# Fitting a helical minibinder to a TetR-type protein

How can a small protein cover a surface where oily patches sit among charged side chains? Burying hydrocarbon is generally favorable, but taking a charge out of water is costly unless it finds a partner. That is the problem posed by this largely helical site on an HTH tetR-type domain-containing protein from Bacillota.

The target sequence is: MRKKIENDVILGAALRVFARYGYRKATLEDITSELNMTAAGIYAYAESKRELYEQTVSFAMLRWQDRVKNAVSQEQAASSKFTVLCSSALLYLAEDKDFSALLERDPSIFPMFPTVDPYEDINAASVGIIEEILSLGMKTGEFRELDAKTVSEVLFSMYKGFIIHAYVQGESEFIEKNLPQTLDLILRGIEKK

The starting binder, 63 residues with two helices facing the target, is: QPSRVAIYLDDHYARFKAETDNDDDDLDDDDLDDDERFRRRHRRRIKKLAKRIYRIFRPRADQ

Backbone model:
């Protein structure tokens, strides 16, 4: 209990600091000063700034992922789950001012073609959320037969493409122009005839 | 009936609007460092983006 709460407080402060200054400029002292904590206290959680940064990104990604999962779980039909997945995945990122700022500073958080991905397990779990919805829809007869694993990987890649345009390049018009047609195409392609 | 998706979107967007600073505030630029300029620009981008996402999933709510 106490260690879990202290960890979330530390990573929350780190997230704010890294979002404000970026990785290179931010210092461990910026973080310890915000927390009234010693350098020794920070080193109990991470041996380096890089390690603390990766833990901080993971914290933000898991928090975002949990919010999406919870929103999806409130729906029963696979088509409703899919709609909530798409809207919450985008809106929850916009609502997280520190994480979205960090993403603008460091687009490698969602790499398109990673040689090394420190967040691979978290990203695989995101693909798993999509795959579970597709599998449910196939089982219930809402969706036509698909290779759920392959399609979910493609859909997550499309999400990352929208994220790059919207959050990294600041092209919100790309979302407005392309997302409605993309969603319509996907839904018409996966729903049973 | 209003769908659960519609209620979800309205609730989340309302909270987002309530929490978002106004990035149109044109304070003296000489007093802003690069990091504050970045944060202001980011918030303006995010506010516009969130509105466009909301409209895609709730097109009649803004009309």
């Amino acid at each position: 209990m106490r260690k879990k709460i202290e960890n979330d407080v530390i990573l929350g402060a780190a997230l704010r600091v890294f979002a404000r200054y970026g990785y290179r400029k931010a210092t461990l002292e910026d973080i310890t000063s915000e927390l009234n904590m010693t350098a020794a206290g920070i080193y109990a959680y991470a041996e380096s700034k890089r390690e603390l940064y990766e833990q901080t990104v993971s914290f933000a990604m898991l928090r975002w992922q949990d919010r999406v999962k919870n929103a999806v779980s409130q729906e029963q039909a696979a088509s409703s789950k899919f709609t909530v997945l798409c809207s919450s995945a985008l809106l929850y990122l916009a609502e997280d001012k520190d994480f979205s700022a960090l993403l603008e500073r460091d687009p490698s958080i969602f790499p398109m073609f990673p040689t090394v991905d420190p967040y691979e397990d978290i990203n695989a779990a995101s693909v798993g959320i999509i795959e579970e919805i597709l599998s449910l829809g196939m089982k219930t007869g809402e969706f036509r037969e698909l290779d759920a694993k392959t399609v979910s990987e493609v859909l997550f890649s499309m999400y990352k493409g929208f994220i790059i345009h919207a959050y990294v390049q600041g092209e919100s018009e790309f979302i407005e122009k392309n997302l409605p047609q993309t969603l319509d195409l996907i839904l018409r392609g996966i729903e049973k005839k | 009936q209003p769908s659960r998706v519609a209620i979800y979107l309205d609730d989340h967007y309302a909270r987002f609007k309530a929490e978002t600073d106004n990035d149109d505030d044109d304070l003296d630029d000489d007093d802003l460092d690069d990091d504050e300029r970045f944060r202001r620009r980011h918030r303006r981008r995010i506010k516009k983006l969130a509105k466009r996402i909301y409209r895609i999933f709730r097109p009649r709510a803004d009309q």

Every structure and binding outcome here comes from computer prediction rather than measurement. Mutations are always in the binder, and each design is made from and compared with the best so far, called the parent.

## 1. Arg4Asn + His12Glu + Lys48Leu + Ile56His

What happens when both helices change at once? This design comes out behind in the prediction, with no reliable placement on the target. In the parent, Arg4 hydrogen-bonds to the backbone of target Gln74, His12 hydrogen-bonds to target Glu95, and Lys48 only grazes the surface. Glu12 might repel Glu95, while polar His56 may suit the target's oily Ile175, Leu179 and Pro180 poorly.

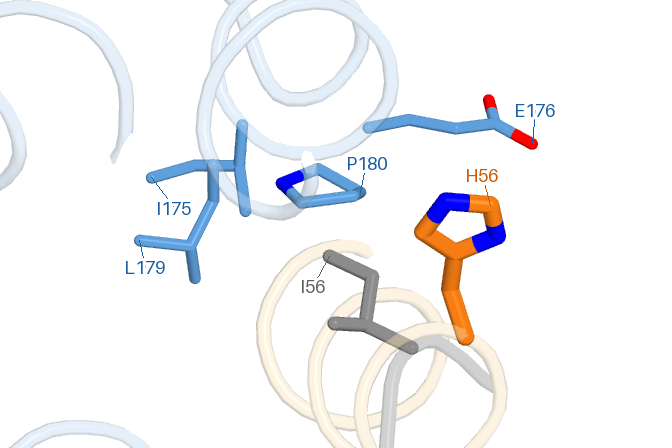
Ile56His laid onto the parent's pose near target Ile175, Leu179 and Pro180, with the old side chain gray, the new one orange and target residues blue. The close-ups each come from a single predicted structure, whose polar contacts are dashed; a bond that most other predictions lack is treated as absent in the text.

## 2. Arg4His + Asp35Gly + Arg45Glu + Arg52Lys

Can four charged positions be altered together? The design is far inferior by the score, and its pose is uncertain. Gly35 cannot make Asp35's salt bridges to target Lys25 and Arg105, and Glu45 reverses a charge that paired with target Glu104. Lys52 stays positive but may not reproduce arginine's bonds to target Ser172 and Glu176. Any of these could contribute.

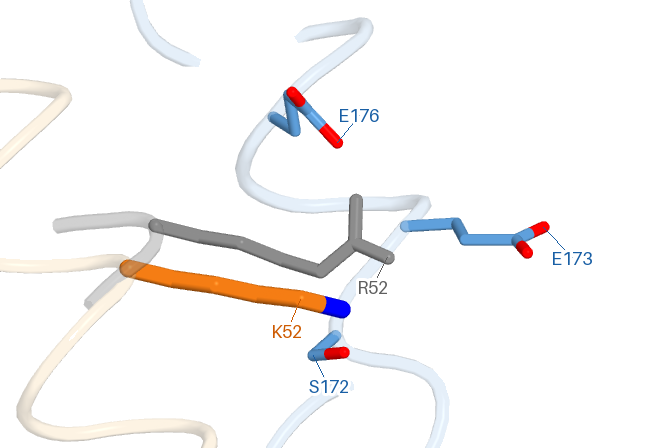
Arg52Lys laid onto the parent's pose beside target Ser172, Glu173 and Glu176.

## 3. Tyr8Asn + Arg39Ala + Arg45Ser + Ile53Met

What about three smaller side chains and a methionine? The prediction is about level, so the parent stays. Position 8 lets go of target Tyr92, and position 45 loses its salt bridge to target Glu104. Met53 covers target Leu90 and Leu91 as isoleucine did. Ala39 removes a positive charge near target Arg20, which may offset the losses.

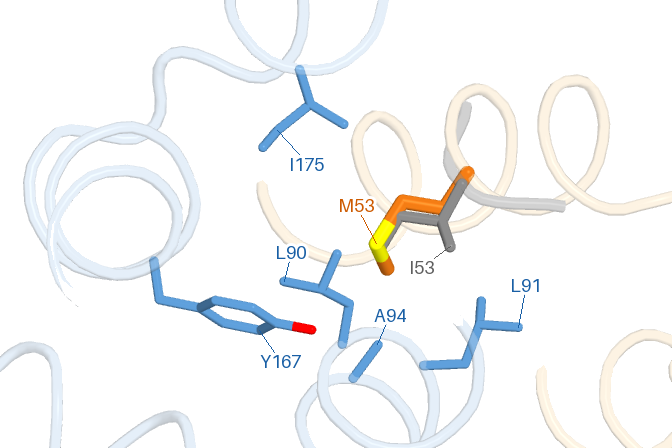
Ile53Met with target Leu90, Leu91, Ala94, Tyr167 and Ile175.

## 4. Asp33Glu + Asp35Asn + Ile46Val + Phe57Met

Do chemically similar replacements matter? The calculation disfavors these and cannot settle on a complex. Loop residue Asp33 had no lasting contact, but Asn35 drops a salt-bridging charge, Val46 offers less hydrocarbon to target Ala94 and Tyr167, and Met57 replaces a ring lying against target Cys86, Ser87 and Leu183. Small losses may add up.

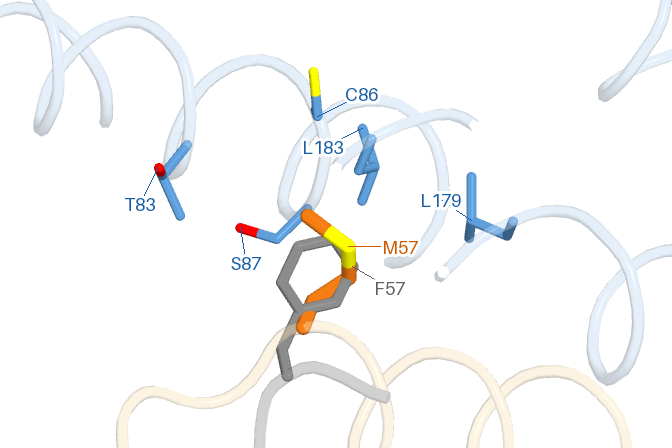
Phe57Met with target Thr83, Cys86, Ser87, Leu179 and Leu183.

## 5. Val5Ile

What does one extra carbon in the first helix do? The score is essentially unchanged, and valine is retained. Ile5 keeps valine's contacts with target Glu75 and Val84 and also reaches target Ser80 and Thr83. Touching these polar neighbors apparently adds little.

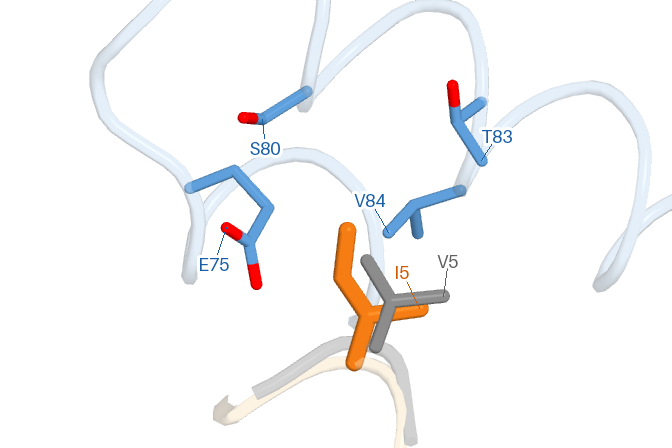
Val5Ile with target Glu75, Ser80, Thr83 and Val84.

## 6. Phe16Tyr + Phe38Ile + Arg39Asn + Ile53Val

How does a set that alters two aromatic rings fare? It is expected to be a weaker binder, and its docking is doubtful. Tyr16 adds a hydroxyl near target Glu95, and Asn39 removes the like charge near target Arg20. Ile38 loses the ring resting on target Glu104 and Arg105, while Val53 shortens the reach toward target Leu90 and Leu91. Poorer packing is a plausible cause.

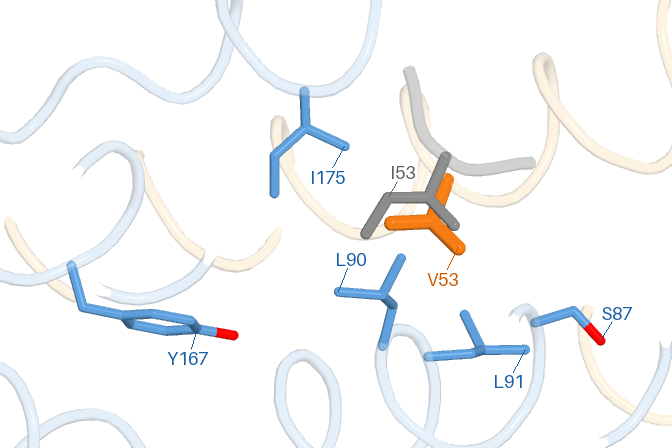
Ile53Val with target Ser87, Leu90, Leu91, Tyr167 and Ile175.

## 7. Leu9Ile + Arg52Lys + Ile53Met + Phe57Tyr

What follows from four swaps between related residues? The design falls far behind in the prediction, with no trustworthy pose. Leu9 only brushed target Ser87 and Leu91, and Met53 was tolerated in design 3. Suspicion therefore falls on Lys52, shared with design 2, and on Tyr57, which could push a hydroxyl into the partly oily patch by target Cys86 and Leu183.

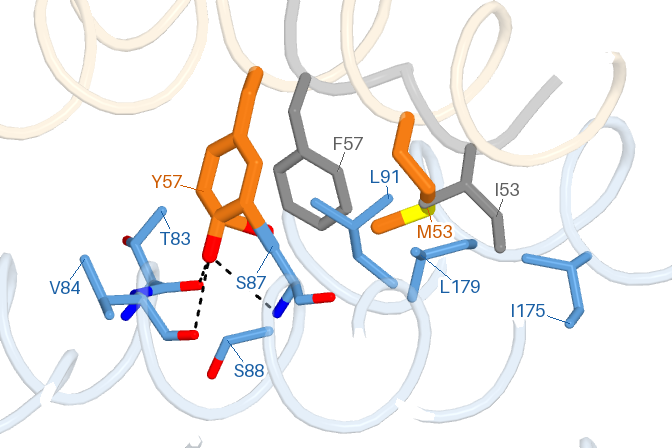
Phe57Tyr and Ile53Met among target residues including Val84, Ser87, Leu91 and Leu179.

## 8. Phe38Glu

Can an acid stand in for a ring in the second helix? This design is inferior by the score, and its placement is unresolved. Phe38 lay against target Glu104 and Arg105, whose side chains have hydrocarbon stems. Glutamate might pair with the arginine, but it probably covers those stems less well and risks repelling Glu104.

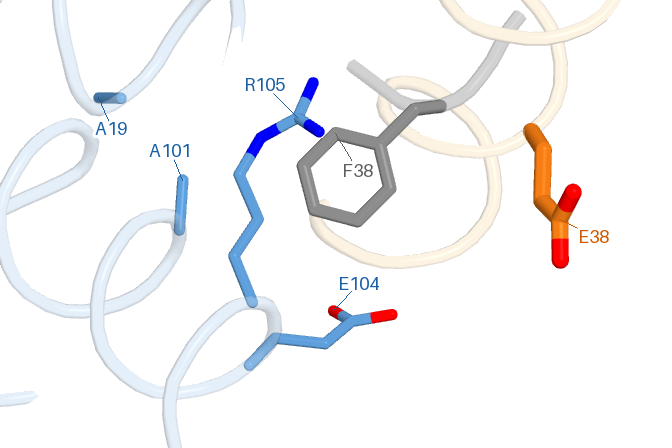
Phe38Glu laid onto the parent's pose near target Ala101, Glu104 and Arg105.

## 9. His12Trp

What does a larger ring do in the first helix? It comes out far ahead in the prediction, and this design becomes the parent. Like histidine, Trp12 lies against target Tyr92 and hydrogen-bonds to target Glu95, but it also reaches target Leu91. The indole likely succeeds by burying more oily surface while still offering an NH donor. Nearby, the binder's Tyr8 gains contact with target Val84.

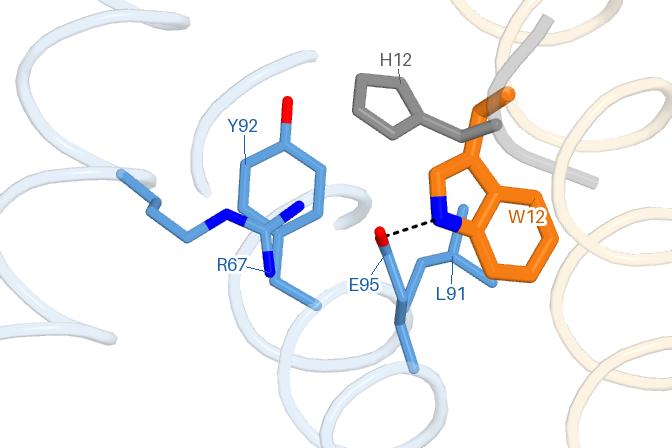
His12Trp with target Arg67, Leu91, Tyr92 and Glu95.

## 10. Arg60Trp

And tryptophan at the end of the second helix? The calculation favors it, so it is carried forward. Arg60 had no lasting partner, whereas Trp60 rests on target Leu183, Asp184 and Leu187, probably extending the hydrophobic interface. Elsewhere, the binder's Arg4 gains a salt bridge to target Glu75, and its Tyr8 trades contact with target Val84 for a hydrogen bond to target Ser88.

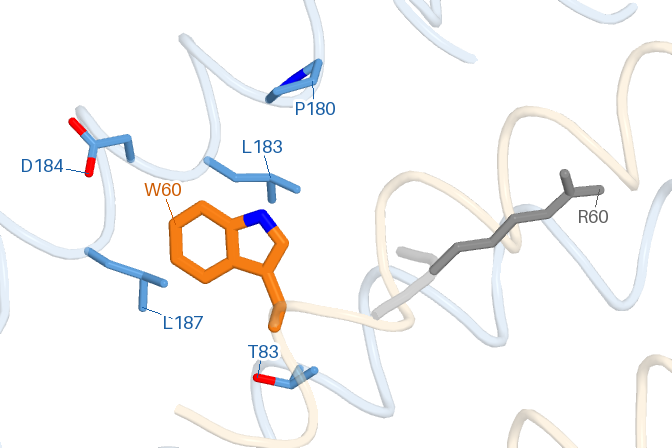
Arg60Trp, with the old binder laid onto the new pose, beside target Leu183, Asp184 and Leu187.

## 11. Val5Glu

How does position 5 respond to a charge? The design is expected to be a weaker binder and is set aside. Glu5 loses valine's contact with target Val84 and sits close to the like charge of target Glu75, while the binder's Tyr8 loses its bond to target Ser88. Since isoleucine was tolerated, this spot seems to prefer hydrocarbon to an acid.

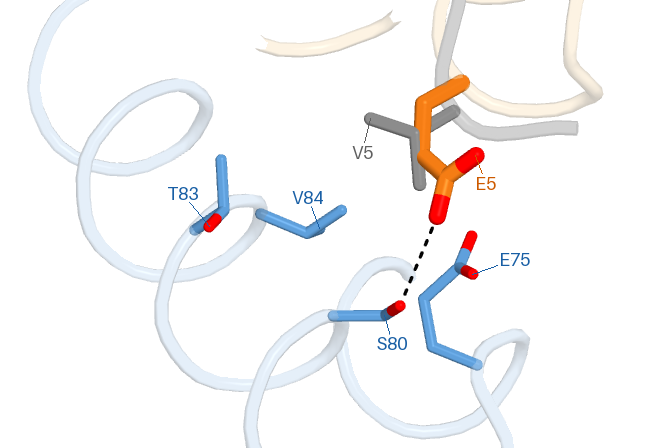
Val5Glu with target Glu75, Ser80, Thr83 and Val84.

## 12. Gln1Pro

Does the first residue matter? The prediction hardly moves, and the parent stands. Neither glutamine nor proline at this loose end holds on to the target. The binder's distant Arg52 loses contact with target Glu173, at no evident cost.

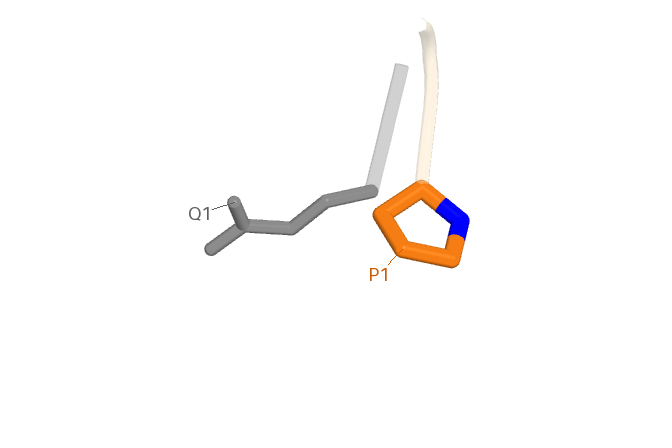
Gln1Pro, with no target residue near enough to be drawn.

## 13. Glu36Arg

What if a charge early in the second helix is reversed? The two designs are about even by the score, and the parent is kept. Glu36 formed a salt bridge with target Arg20, whereas Arg36 finds no steady partner. The pair seems dispensable, perhaps because water solvates these charges about as well.

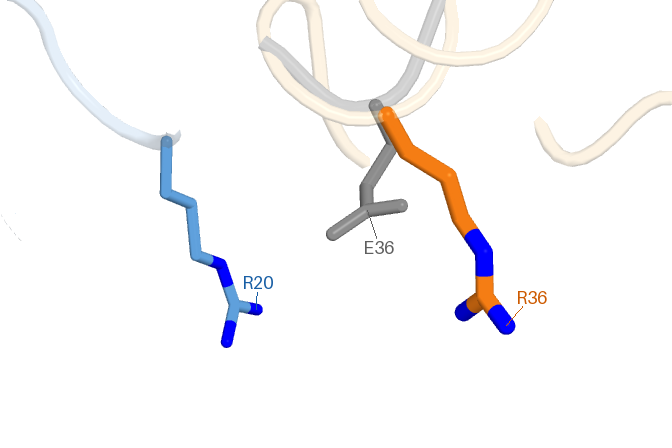
Glu36Arg beside target Arg20.

## 14. Gln1Pro + Tyr8Phe + Glu19Asp + Trp60Met

What comes of revisiting positions 1, 8 and 60 while shortening an acid? The design is superior by the score, and all four mutations pass into the new parent. Phe8 gives up tyrosine's hydrogen bonds to target Ser88 and Tyr92 but nestles against both, along with target Ala71 and Val84. Met60 keeps only target Leu183, and Pro1 and Asp19 have no steady contacts. Better packing at position 8 is a reasonable guess, though no design isolates it.

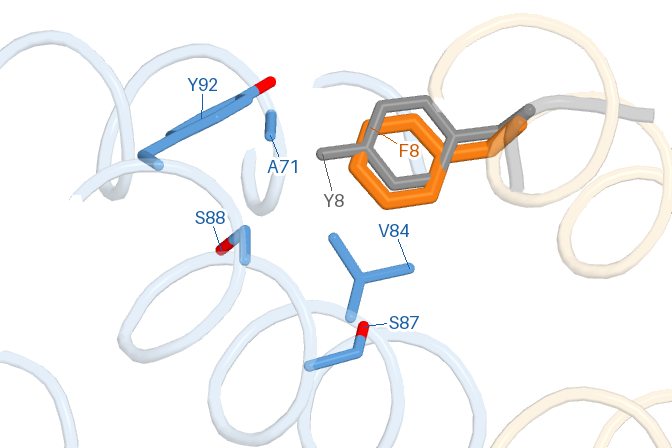
Tyr8Phe with target Ala71, Val84, Ser87, Ser88 and Tyr92.

## 15. His42Asp + Arg45Gln + Ile56Leu + Phe57Tyr

How do four mutations along the second helix fare? They are strongly disfavored by the calculation, which yields no dependable pose. His42 hydrogen-bonded to target Ser100, Glu104 and the Ala101 backbone. Asp42 would bring a negative charge toward Glu104 just as Gln45 removes its positive partner. Leu56 reshapes an oily contact, and Tyr57 recurs from design 7, so the cause cannot be singled out.

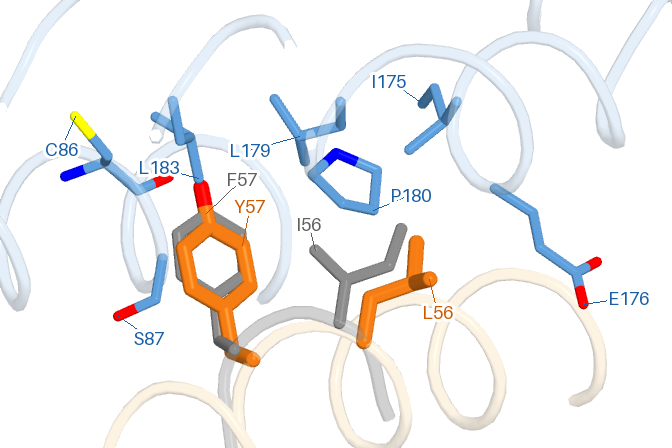
Phe57Tyr and Ile56Leu among target residues including Cys86, Ile175, Leu179 and Leu183.

## What the target asks of a binder

Design 14 is the best overall, far ahead of the start and with a confidently predicted interface. It carries Gln1Pro + Tyr8Phe + His12Trp + Glu19Asp + Arg60Met.

Its sequence is: PPSRVAIFLDDWYARFKADTDNDDDDLDDDDLDDDERFRRRHRRRIKKLAKRIYRIFRPMADQ

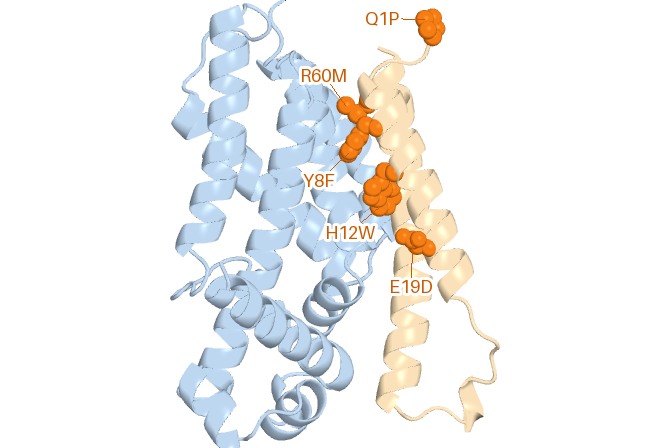
The final complex, with the target pale blue, the binder pale orange and side chains that differ from the start as orange spheres.

On the binder's first helix, the predictions favor tryptophan at 12, covering target Leu91 and Tyr92 while bonding to target Glu95. They also favor a small hydrophobic residue at 5 and, less certainly, phenylalanine at 8.

On the second helix, the modelled interface rests on the binder's Ile46, Leu49, Ile53, Ile56 and Phe57, extended by a hydrophobic residue at 60 against target Leu183. Phe38 is best kept. The binder's Asp35, His42 and Arg52 supply polar partners for target Lys25 and Arg105, Glu104, and Glu176 respectively, although none is tested alone.

The predictions argue against glutamate at 5 or 38. Lysine at 52 and tyrosine at 57 also warrant caution, since each appears only in designs that fall far behind, always alongside other mutations. Positions 1 and 36 appear tolerant. Overall, the calculations favor covering more of the target's oily surface while preserving the hydrogen bonds to its glutamates.